# Mutational analysis of a minibinder against 6-carboxy-5,6,7,8-tetrahydropterin synthase

Target, 6-carboxy-5,6,7,8-tetrahydropterin synthase: MIYITRKASFNAAHKLSRPDWTEAQNTEVYGKCANPNWHGHNYQLYVTVKGEINPETGFLVDLKWLKDITNTYVVDKIDHKNLNLDVDFMKGKLASTENLAIAIWEELVNLIAESGAQLHSIKIYETENNFVEYFGQ

Starting minibinder: GRYRLRVNGEYVSLSDSELRNLLRTLSKKGVPVFVLLEDASEEDDDDLDVFIPRLPDSPITEEQFKKLIEEIANQ

Predicted complex (target, then binder):
């Protein structure tokens, strides 16, 4: 069994807000995270895949391919953007780190399965002290 | 492309075939293989930094791990 983790970084703005609530209601529930002017984080993303090394190639997956799909389908769609406004796969979702991890899993799981590997986890640090790790269903 | 494997705070440059050999060898020894793949610092090109952590209950010693890397890198 081999585990391969691609580490990437991106910057994005977000807020925690229900559009059917008033600003006061959102502030009561989400506090500072509901600031109507959004706020940003420097996220650290860890995409982990697992499986067996192919004895002919010596890899589970091509490592540059794993980098490239992570950038194309995830990082390049989020980096320097607004999670609430500019990221299609977050549309209609609360822009929490938990929902971001789930959404990223959904963007990658089939691509990784088609490669012959298994997506193991998505881990996201919102700050150096706060992280979410999602292992799928 | 080339990979830079981090060893004791320094980097060893490995070709694609050298890294594949290292991973095959670790797998054959029953060593759990975890690979962390990062963008190369200060580089614009396709070079990637690689870190393979040694786990506390690894079946090989730190000395055996370092020796294997040196043997592969000195091809």
């Amino acid at each position: 069994m081999i585990y391969i983790t691609r580490k990437a970084s991106f910057n994005a703005a977000h807020k925690l807000s229900r559009p059917d609530w008033t600003e006061a209601q959102n502030t009561e529930v989400y506090g500072k995270c509901a600031n109507p002017n959004w706020h940003g984080h420097n996220y650290q993303l860890y995409v982990t895949v697992k499986g067996e090394i192919n004895p002919e190639t010596g890899f589970l997956v091509d490592l540059k391919w794993l980098k490239d799909i992570t950038n194309t389908y995830v990082v390049d769609k989020i980096d320097h953007k607004n999670l609430n406004l500019d990221v299609d796969f977050m549309k209609g979702k609360l822009a929490s780190t938990e929902n971001l991890a789930i959404a990223i899993w959904e963007e990658l799981v089939n691509l990784i399965a088609e490669s012959g590997a298994q997506l193991h986890s998505i881990k996201i640090y919102e700050t150096e002290n706060n992280f979410v790790e999602y292992f799928g269903q | 492309g080339r990979y830079r494997l981090r060893v004791n705070g320094e980097y060893v440059s490995l070709s694609d075939s050298e890294l594949r050999n290292l991973l095959r060898t670790l797998s054959k020894k029953g060593v759990p293989v975890f690979v962390l793949l990062e963008d190369a610092s200060e580089e614009d090109d396709d070079d990637l930094d690689v870190f393979i952590p040694r786990l506390p209950d690894s079946p090989i010693t730190e000395e055996q791990f370092k020796k294997l890397i040196e043997e592969i890198a000195n091809q």

All structures and changes in binding described here were computational predictions, not measurements.

## 1. D16I/V35R

D16I/V35R was predicted to strongly destabilize the complex relative to the starting design, which remained the template (the best design so far). Binder Val35, on strand 3, had formed backbone hydrogen bonds with target Tyr3 and Thr5 and rested against Ile4, whereas binder Asp16, on helix 1, only grazed target Phe59. The mutant could not be placed reliably. A long, charged arginine beside a nonpolar residue was the likelier cause.

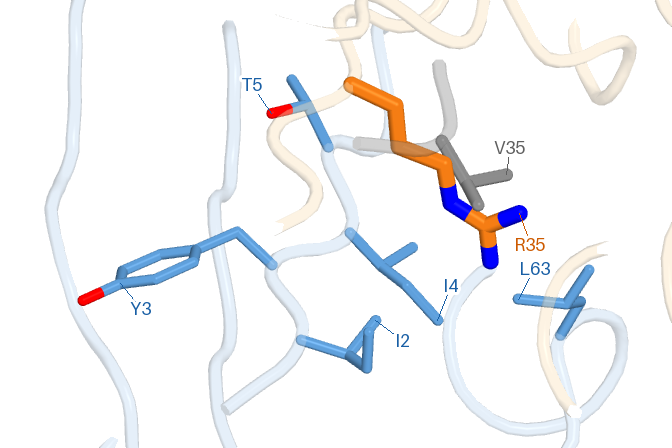
V35R near target Tyr3, Ile4 and Thr5, with the old side chain in gray, the new one in orange and target residues in blue. The close-ups each come from a single predicted structure, whose polar contacts are dashed; the discussion ignores those that don't recur across predictions.

## 2. R20T/L36Q

The R20T/L36Q mutations were predicted to destabilize the complex. Arg20 on binder helix 1 had lain along target loop residues Thr57, Gly58 and Phe59, hydrogen bonding to the Thr57 backbone. Binder Leu36 had covered target Thr5 and Tyr46. No dependable binding mode emerged, but threonine may have lacked the reach and glutamine the nonpolar character to replace them.

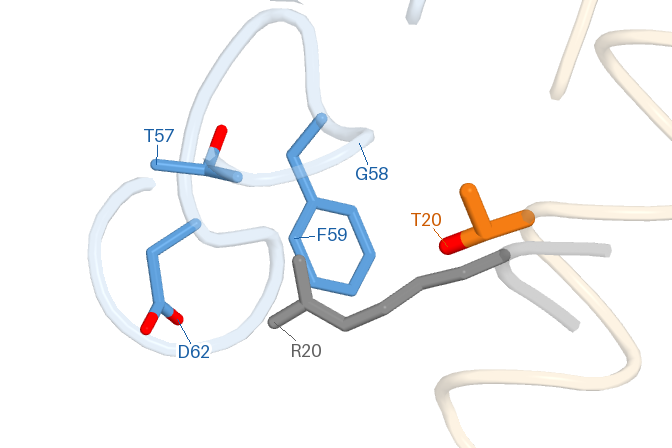
R20T beside target Thr57, Gly58 and Phe59.

## 3. L19V/L36V

Destabilization was predicted for L19V/L36V. Position 19 on binder helix 1 made only marginal contact with target Phe59 and Leu63 as either residue. Binder Val36 lost leucine's packing against target Thr5 and Tyr46 and merely brushed Thr5 and Lys7, suggesting that this site needed length as well as hydrophobicity.

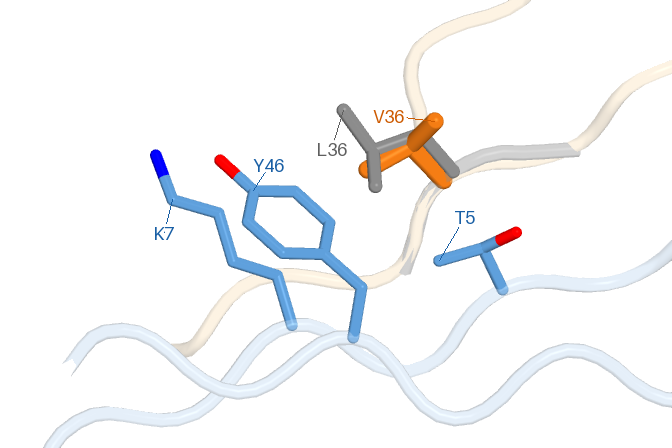
L36V with target Thr5, Lys7 and Tyr46.

## 4. V35T/E38S

V35T/E38S was predicted to destabilize the complex greatly, leaving the binder's placement uncertain. Threonine resembles valine in shape but would bring a hydroxyl next to target Ile4. Serine could not reproduce the salt bridge from binder Glu38, on strand 3, to target Lys7. Either change could have contributed.

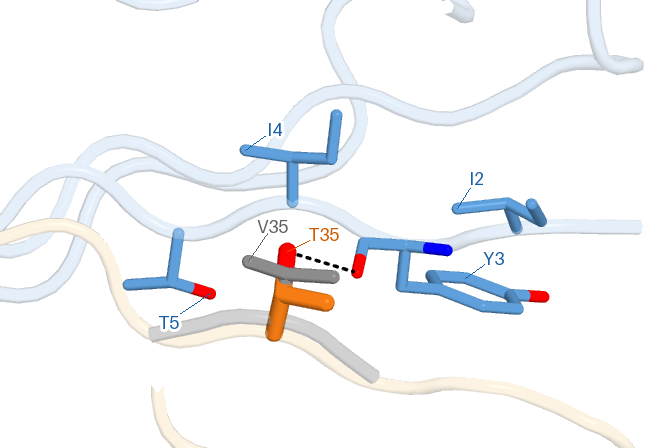
V35T opposite target Ile2, Tyr3, Ile4 and Thr5.

## 5. L36Q/D39W

For L36Q/D39W, a large destabilization was predicted. Asp39 on binder strand 3 had formed salt bridges with target Arg6 and Lys67, which a bulky, neutral tryptophan cannot make. Glutamine also made the side chain facing target Thr5 and Tyr46 polar. Both changes plausibly mattered, although the mutant gave no trustworthy structure of the complex.

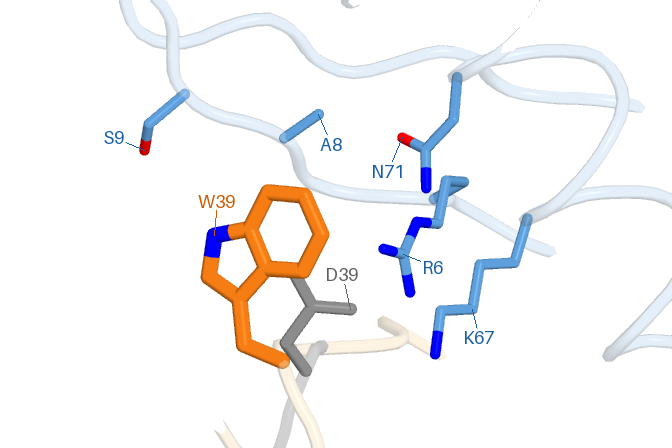
D39W near target Arg6, Lys67 and Asn71.

## 6. E38G/D39E

E38G/D39E was predicted to be strongly destabilizing, and no convincing orientation was found. Glycine removed the binder side chain paired with target Lys7 and may have loosened the strand. Binder Glu39 kept the charge that had engaged target Arg6 and Lys67, but the effect of its extra length could not be separated out.

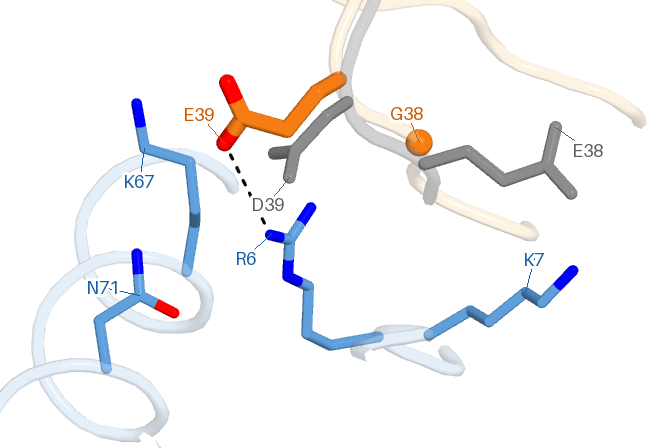
E38G and D39E with target Arg6, Lys7 and Lys67.

## 7. D16E/R20Y

D16E/R20Y was predicted to strongly stabilize the complex and became the template. Where binder Arg20 had contacted target residues 57 to 59, Tyr20 lay against target Ile53, Phe59, Leu60 and Leu63 and hydrogen bonded to the backbone of Leu60 and Val61. An aromatic ring tipped with a hydroxyl appeared well suited to this mix of nonpolar side chains and accessible backbone.

Binder Glu16 reached target Leu63, packing against it and bonding to its backbone, despite approaching the like-charged Asp62. The shorter aspartate had only skimmed target Phe59. Nearby contacts also shifted: binder Arg24 met target Ile53, and binder Leu23 left target Phe59. Neither mutation could be credited alone.

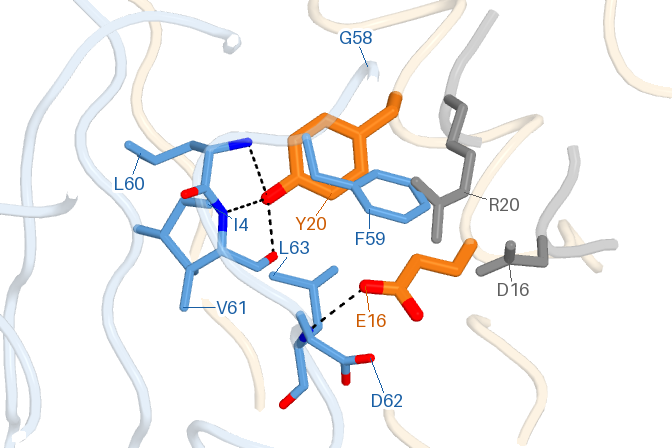
D16E and R20Y with target Phe59, Leu60, Val61, Asp62 and Leu63.

## 8. L23F/P32E

The L23F/P32E mutations were predicted to stabilize the complex and were added to the template. Their own contacts did not explain the gain. Phe23 on binder helix 1, like leucine, only grazed target Ile2 and Ile53, and binder loop residue Glu32 lost most of proline's contact with target Tyr3. The benefit may have been indirect, since binder Val33 gained packing against target Ile2, and binder Leu48 against target Lys67.

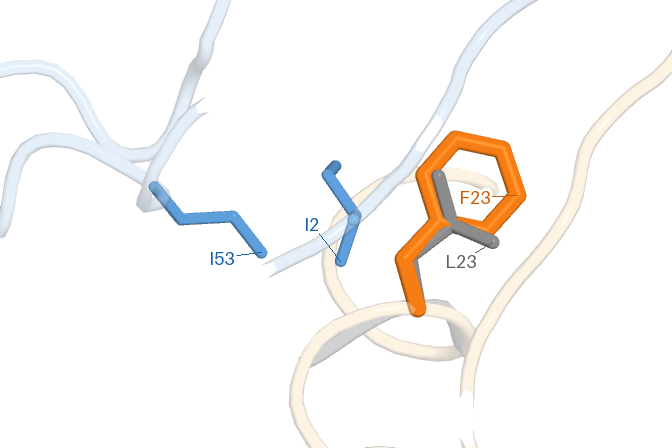
L23F near target Ile2 and Ile53.

## 9. S27A/L37T

A large loss of complex stability was predicted for S27A/L37T. Binder Thr37 retained the strand's backbone hydrogen bonds to target Thr5 and Lys7 and its contact with Leu63, but lost leucine's packing against Ile4. Binder Ala27, on helix 1, brushed target Ile53 where serine had no persistent partner. Poorer nonpolar packing probably contributed, as may the loss of several contacts made by binder Glu16.

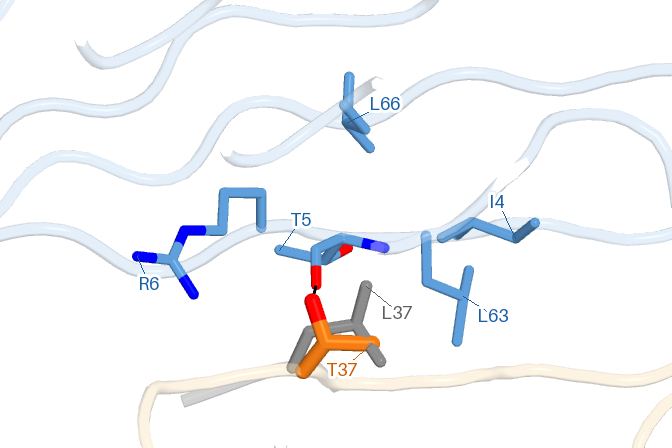
L37T among target Ile4, Thr5, Arg6 and Leu63.

## 10. E16K/V33L

E16K/V33L was predicted to destabilize the complex. Binder Lys16 formed a salt bridge with target Asp62 but gave up glutamate's packing and its hydrogen bond to the target Leu63 backbone. Binder Tyr20 also lost contact with target Ile53 and Leu60, while binder Leu33 kept valine's contacts with target Ile2 and Tyr3. Matching the neighboring charge apparently did not make up for the poorer fit.

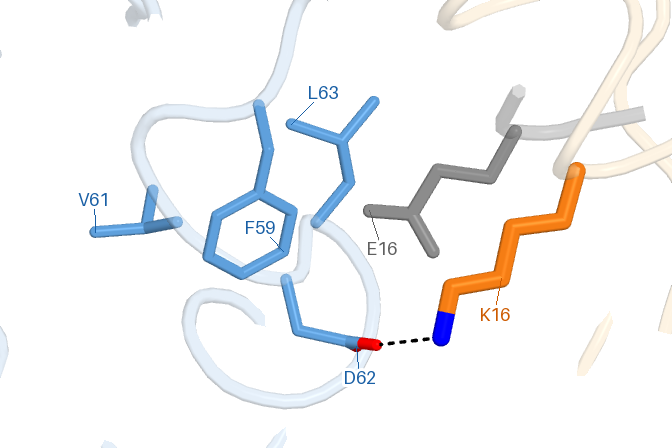
E16K beside target Phe59, Asp62 and Leu63.

## 11. S17L/E38W

The S17L/E38W mutant was predicted to form a less stable complex. Position 17 on binder helix 1 stayed at the fringe of target Phe59. Binder Trp38 still leaned on target Lys7 but could not form glutamate's salt bridge, suggesting that charge mattered here beyond contact alone.

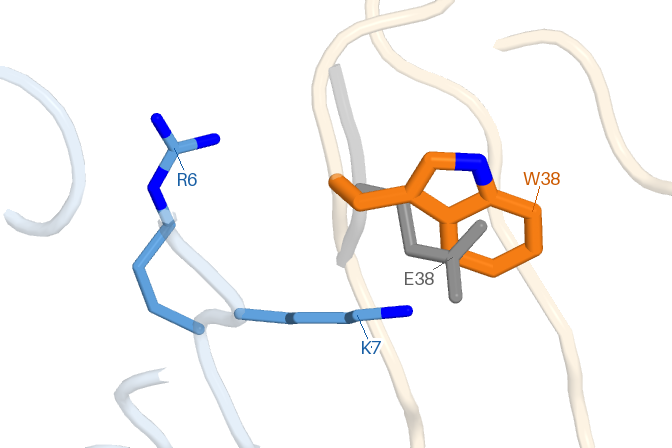
E38W with target Arg6 and Lys7.

## 12. Y20V/V35W

Y20V/V35W was predicted to destabilize the complex severely, with no reliable placement of the binder. Valine lacked the ring and hydroxyl with which binder Tyr20 had engaged the target loop around Phe59. Tryptophan may also have been too large for the space that binder Val35 occupied against target Ile4.

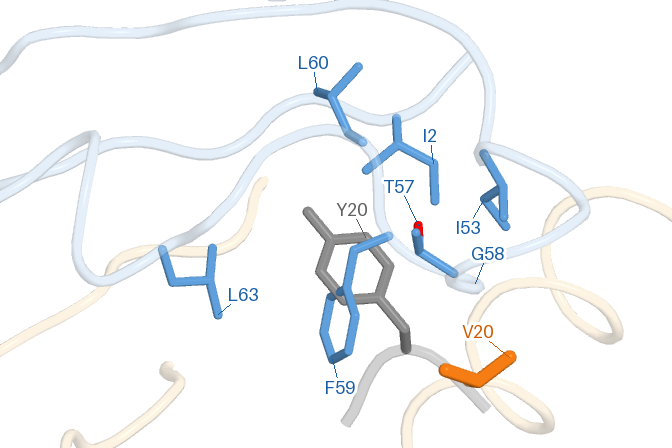
Y20V near target Ile53, Phe59, Leu60 and Leu63.

## 13. F23Y/V35A

Strong destabilization was predicted for F23Y/V35A. Binder Ala35 preserved the backbone hydrogen bonds to target Tyr3 and Thr5 but no longer reached Ile4, while binder Tyr23 remained peripheral. Strand pairing thus seemed to need side-chain packing as well, although a penalty from the added hydroxyl at position 23 could not be excluded.

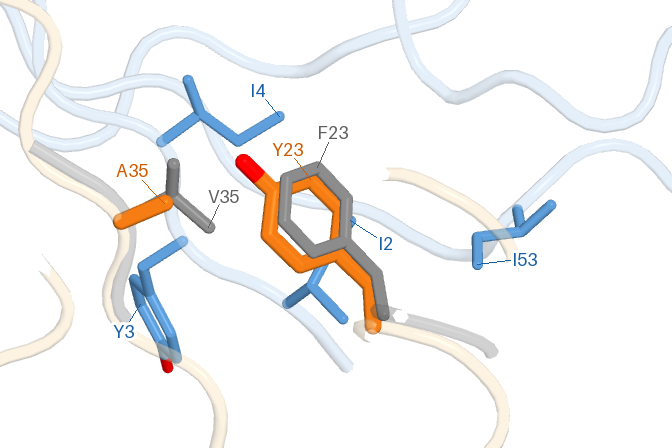
F23Y and V35A with target Ile2, Tyr3, Ile4 and Ile53.

## 14. Y3F/V33E

Y3F/V33E was predicted to destabilize the complex greatly. Phe3 on binder strand 1 contacted target Leu63 as tyrosine had. Binder Glu33, however, lost valine's packing against target Ile2 and its backbone hydrogen bond with target Tyr3, and binder Phe34 and Val35 lost contacts too. A charge at this nonpolar site probably frayed one end of the strand pairing.

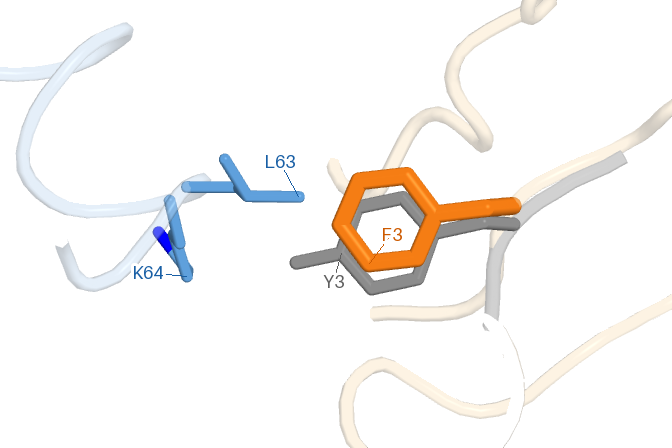
Binder Y3F beside target Leu63 and Lys64.

## 15. Y20V/L36G

The Y20V/L36G mutations were predicted to be strongly destabilizing, and the binding mode was unresolved. They removed both the binder tyrosine that held the target's Phe59 loop and the leucine that covered target Thr5 and Tyr46. Glycine's flexibility may additionally have weakened binder strand 3.

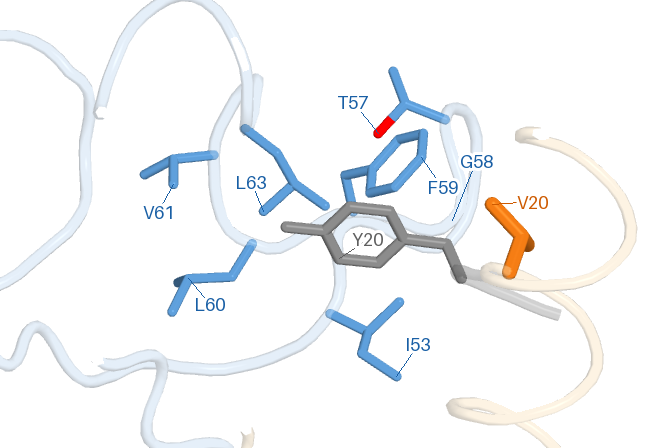
Y20V with target Ile53, Phe59, Leu60 and Val61.

## 16. Y11F/L48D

Y11F/L48D was predicted to stabilize the complex and was carried forward as the template. Leu48 on binder strand 4 had simply rested against target Lys67, whereas Asp48 formed salt bridges with both Arg6 and Lys67, joining binder Asp39 at this basic patch. Position 11 on binder strand 2 had no lasting target contact before or after. Charge pairing was therefore the likelier source of the gain, though it was not tested alone.

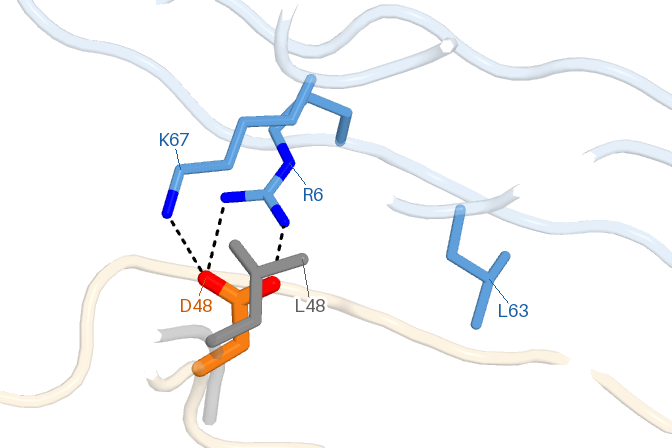
L48D with target Arg6, Leu63 and Lys67.

## 17. F23Y/L37G

For F23Y/L37G, the predicted complex was far less stable and its geometry uncertain. Binder Leu37 had paired with the backbone of target Thr5 and Lys7 and packed against Leu63. Glycine probably cost both packing and strand rigidity. The role of binder Tyr23, at a position that had only skirted target Ile2, Ile4 and Ile53, was unclear.

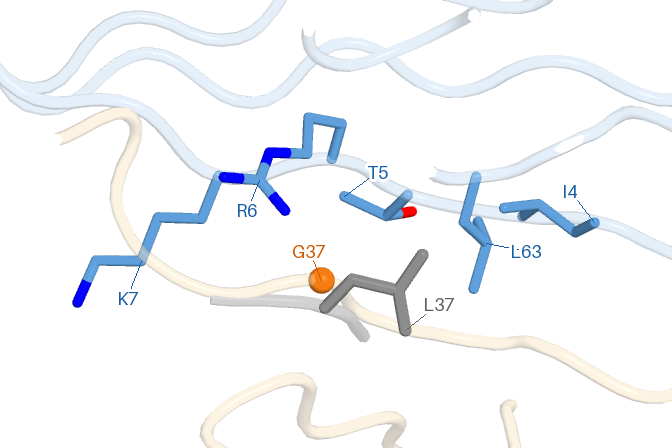
L37G opposite target Ile4, Thr5, Lys7 and Leu63.

## 18. L37K/D48S

L37K/D48S was predicted to strongly destabilize the complex and yielded no credible binding mode. Lysine would put a positive charge against target Leu63 and near Arg6, while serine removed the binder carboxylate that bridged target Arg6 and Lys67. Both changes plausibly worsened the match to this surface.

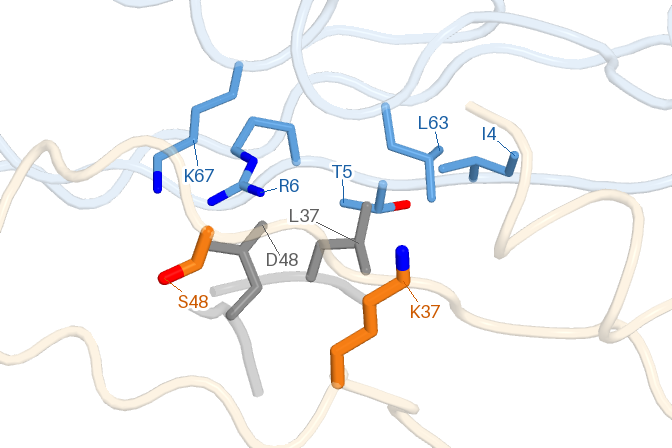
L37K and D48S, superimposed on the template's pose, with target Ile4, Arg6, Leu63 and Lys67.

## 19. V35S/L37D

Severe destabilization was predicted for V35S/L37D, and the binder could not be positioned with confidence. Binder Val35 and Leu37 had presented nonpolar side chains to target Ile4 and Leu63, respectively. Burying a hydroxyl and a carboxylate there would probably have cost hydration while offering little packing.

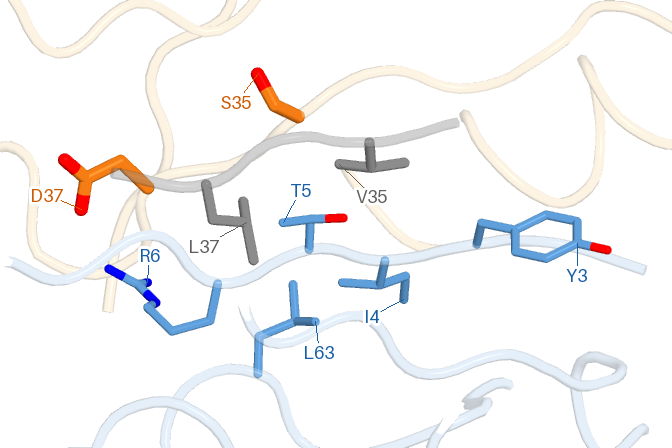
V35S and L37D, superimposed on the template's pose, with target Tyr3, Ile4, Thr5 and Leu63.

## Final design and target preferences

The best design was mutant 16, which carried Y11F/D16E/R20Y/L23F/P32E/L48D. It was predicted to form a far more stable complex than the starting design, with a confidently modelled interface.

Final sequence: GRYRLRVNGEFVSLSESELYNLFRTLSKKGVEVFVLLEDASEEDDDDDDVFIPRLPDSPITEEQFKKLIEEIANQ

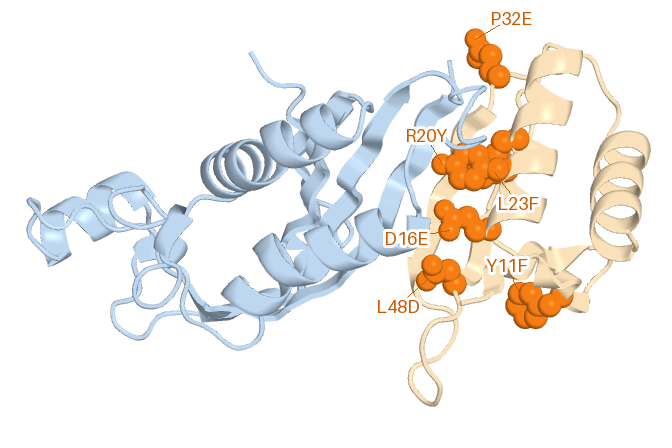
The final complex, with the target in pale blue, the binder in pale orange and side chains that differ from the start as orange spheres.

Because mutations came in pairs, preferences at single positions remained inferences. The predictions favored a binder strand paired with the target backbone from Tyr3 to Lys7 and backed by nonpolar side chains: binder Val33, Val35, Leu36 and Leu37 against target Ile2, Ile4, Tyr46 and Leu63, respectively. On helix 1, they favored binder Tyr20 together with Glu16, combining packing and hydrogen bonds to the backbone along target residues 59 to 63. They also favored acidic binder residues facing the basic patch, with Glu38 at target Lys7 and both Asp39 and Asp48 at target Arg6 and Lys67.

The predictions disfavored mutants with polar or charged residues at binder positions 33 and 35 to 37, glycine in the pairing strand, a smaller or much larger residue at 35, or shorter side chains at 20 and 36. They likewise argued against removing the acidic groups at the basic patch, or trading the packing and hydrogen bond of binder Glu16 for a salt bridge.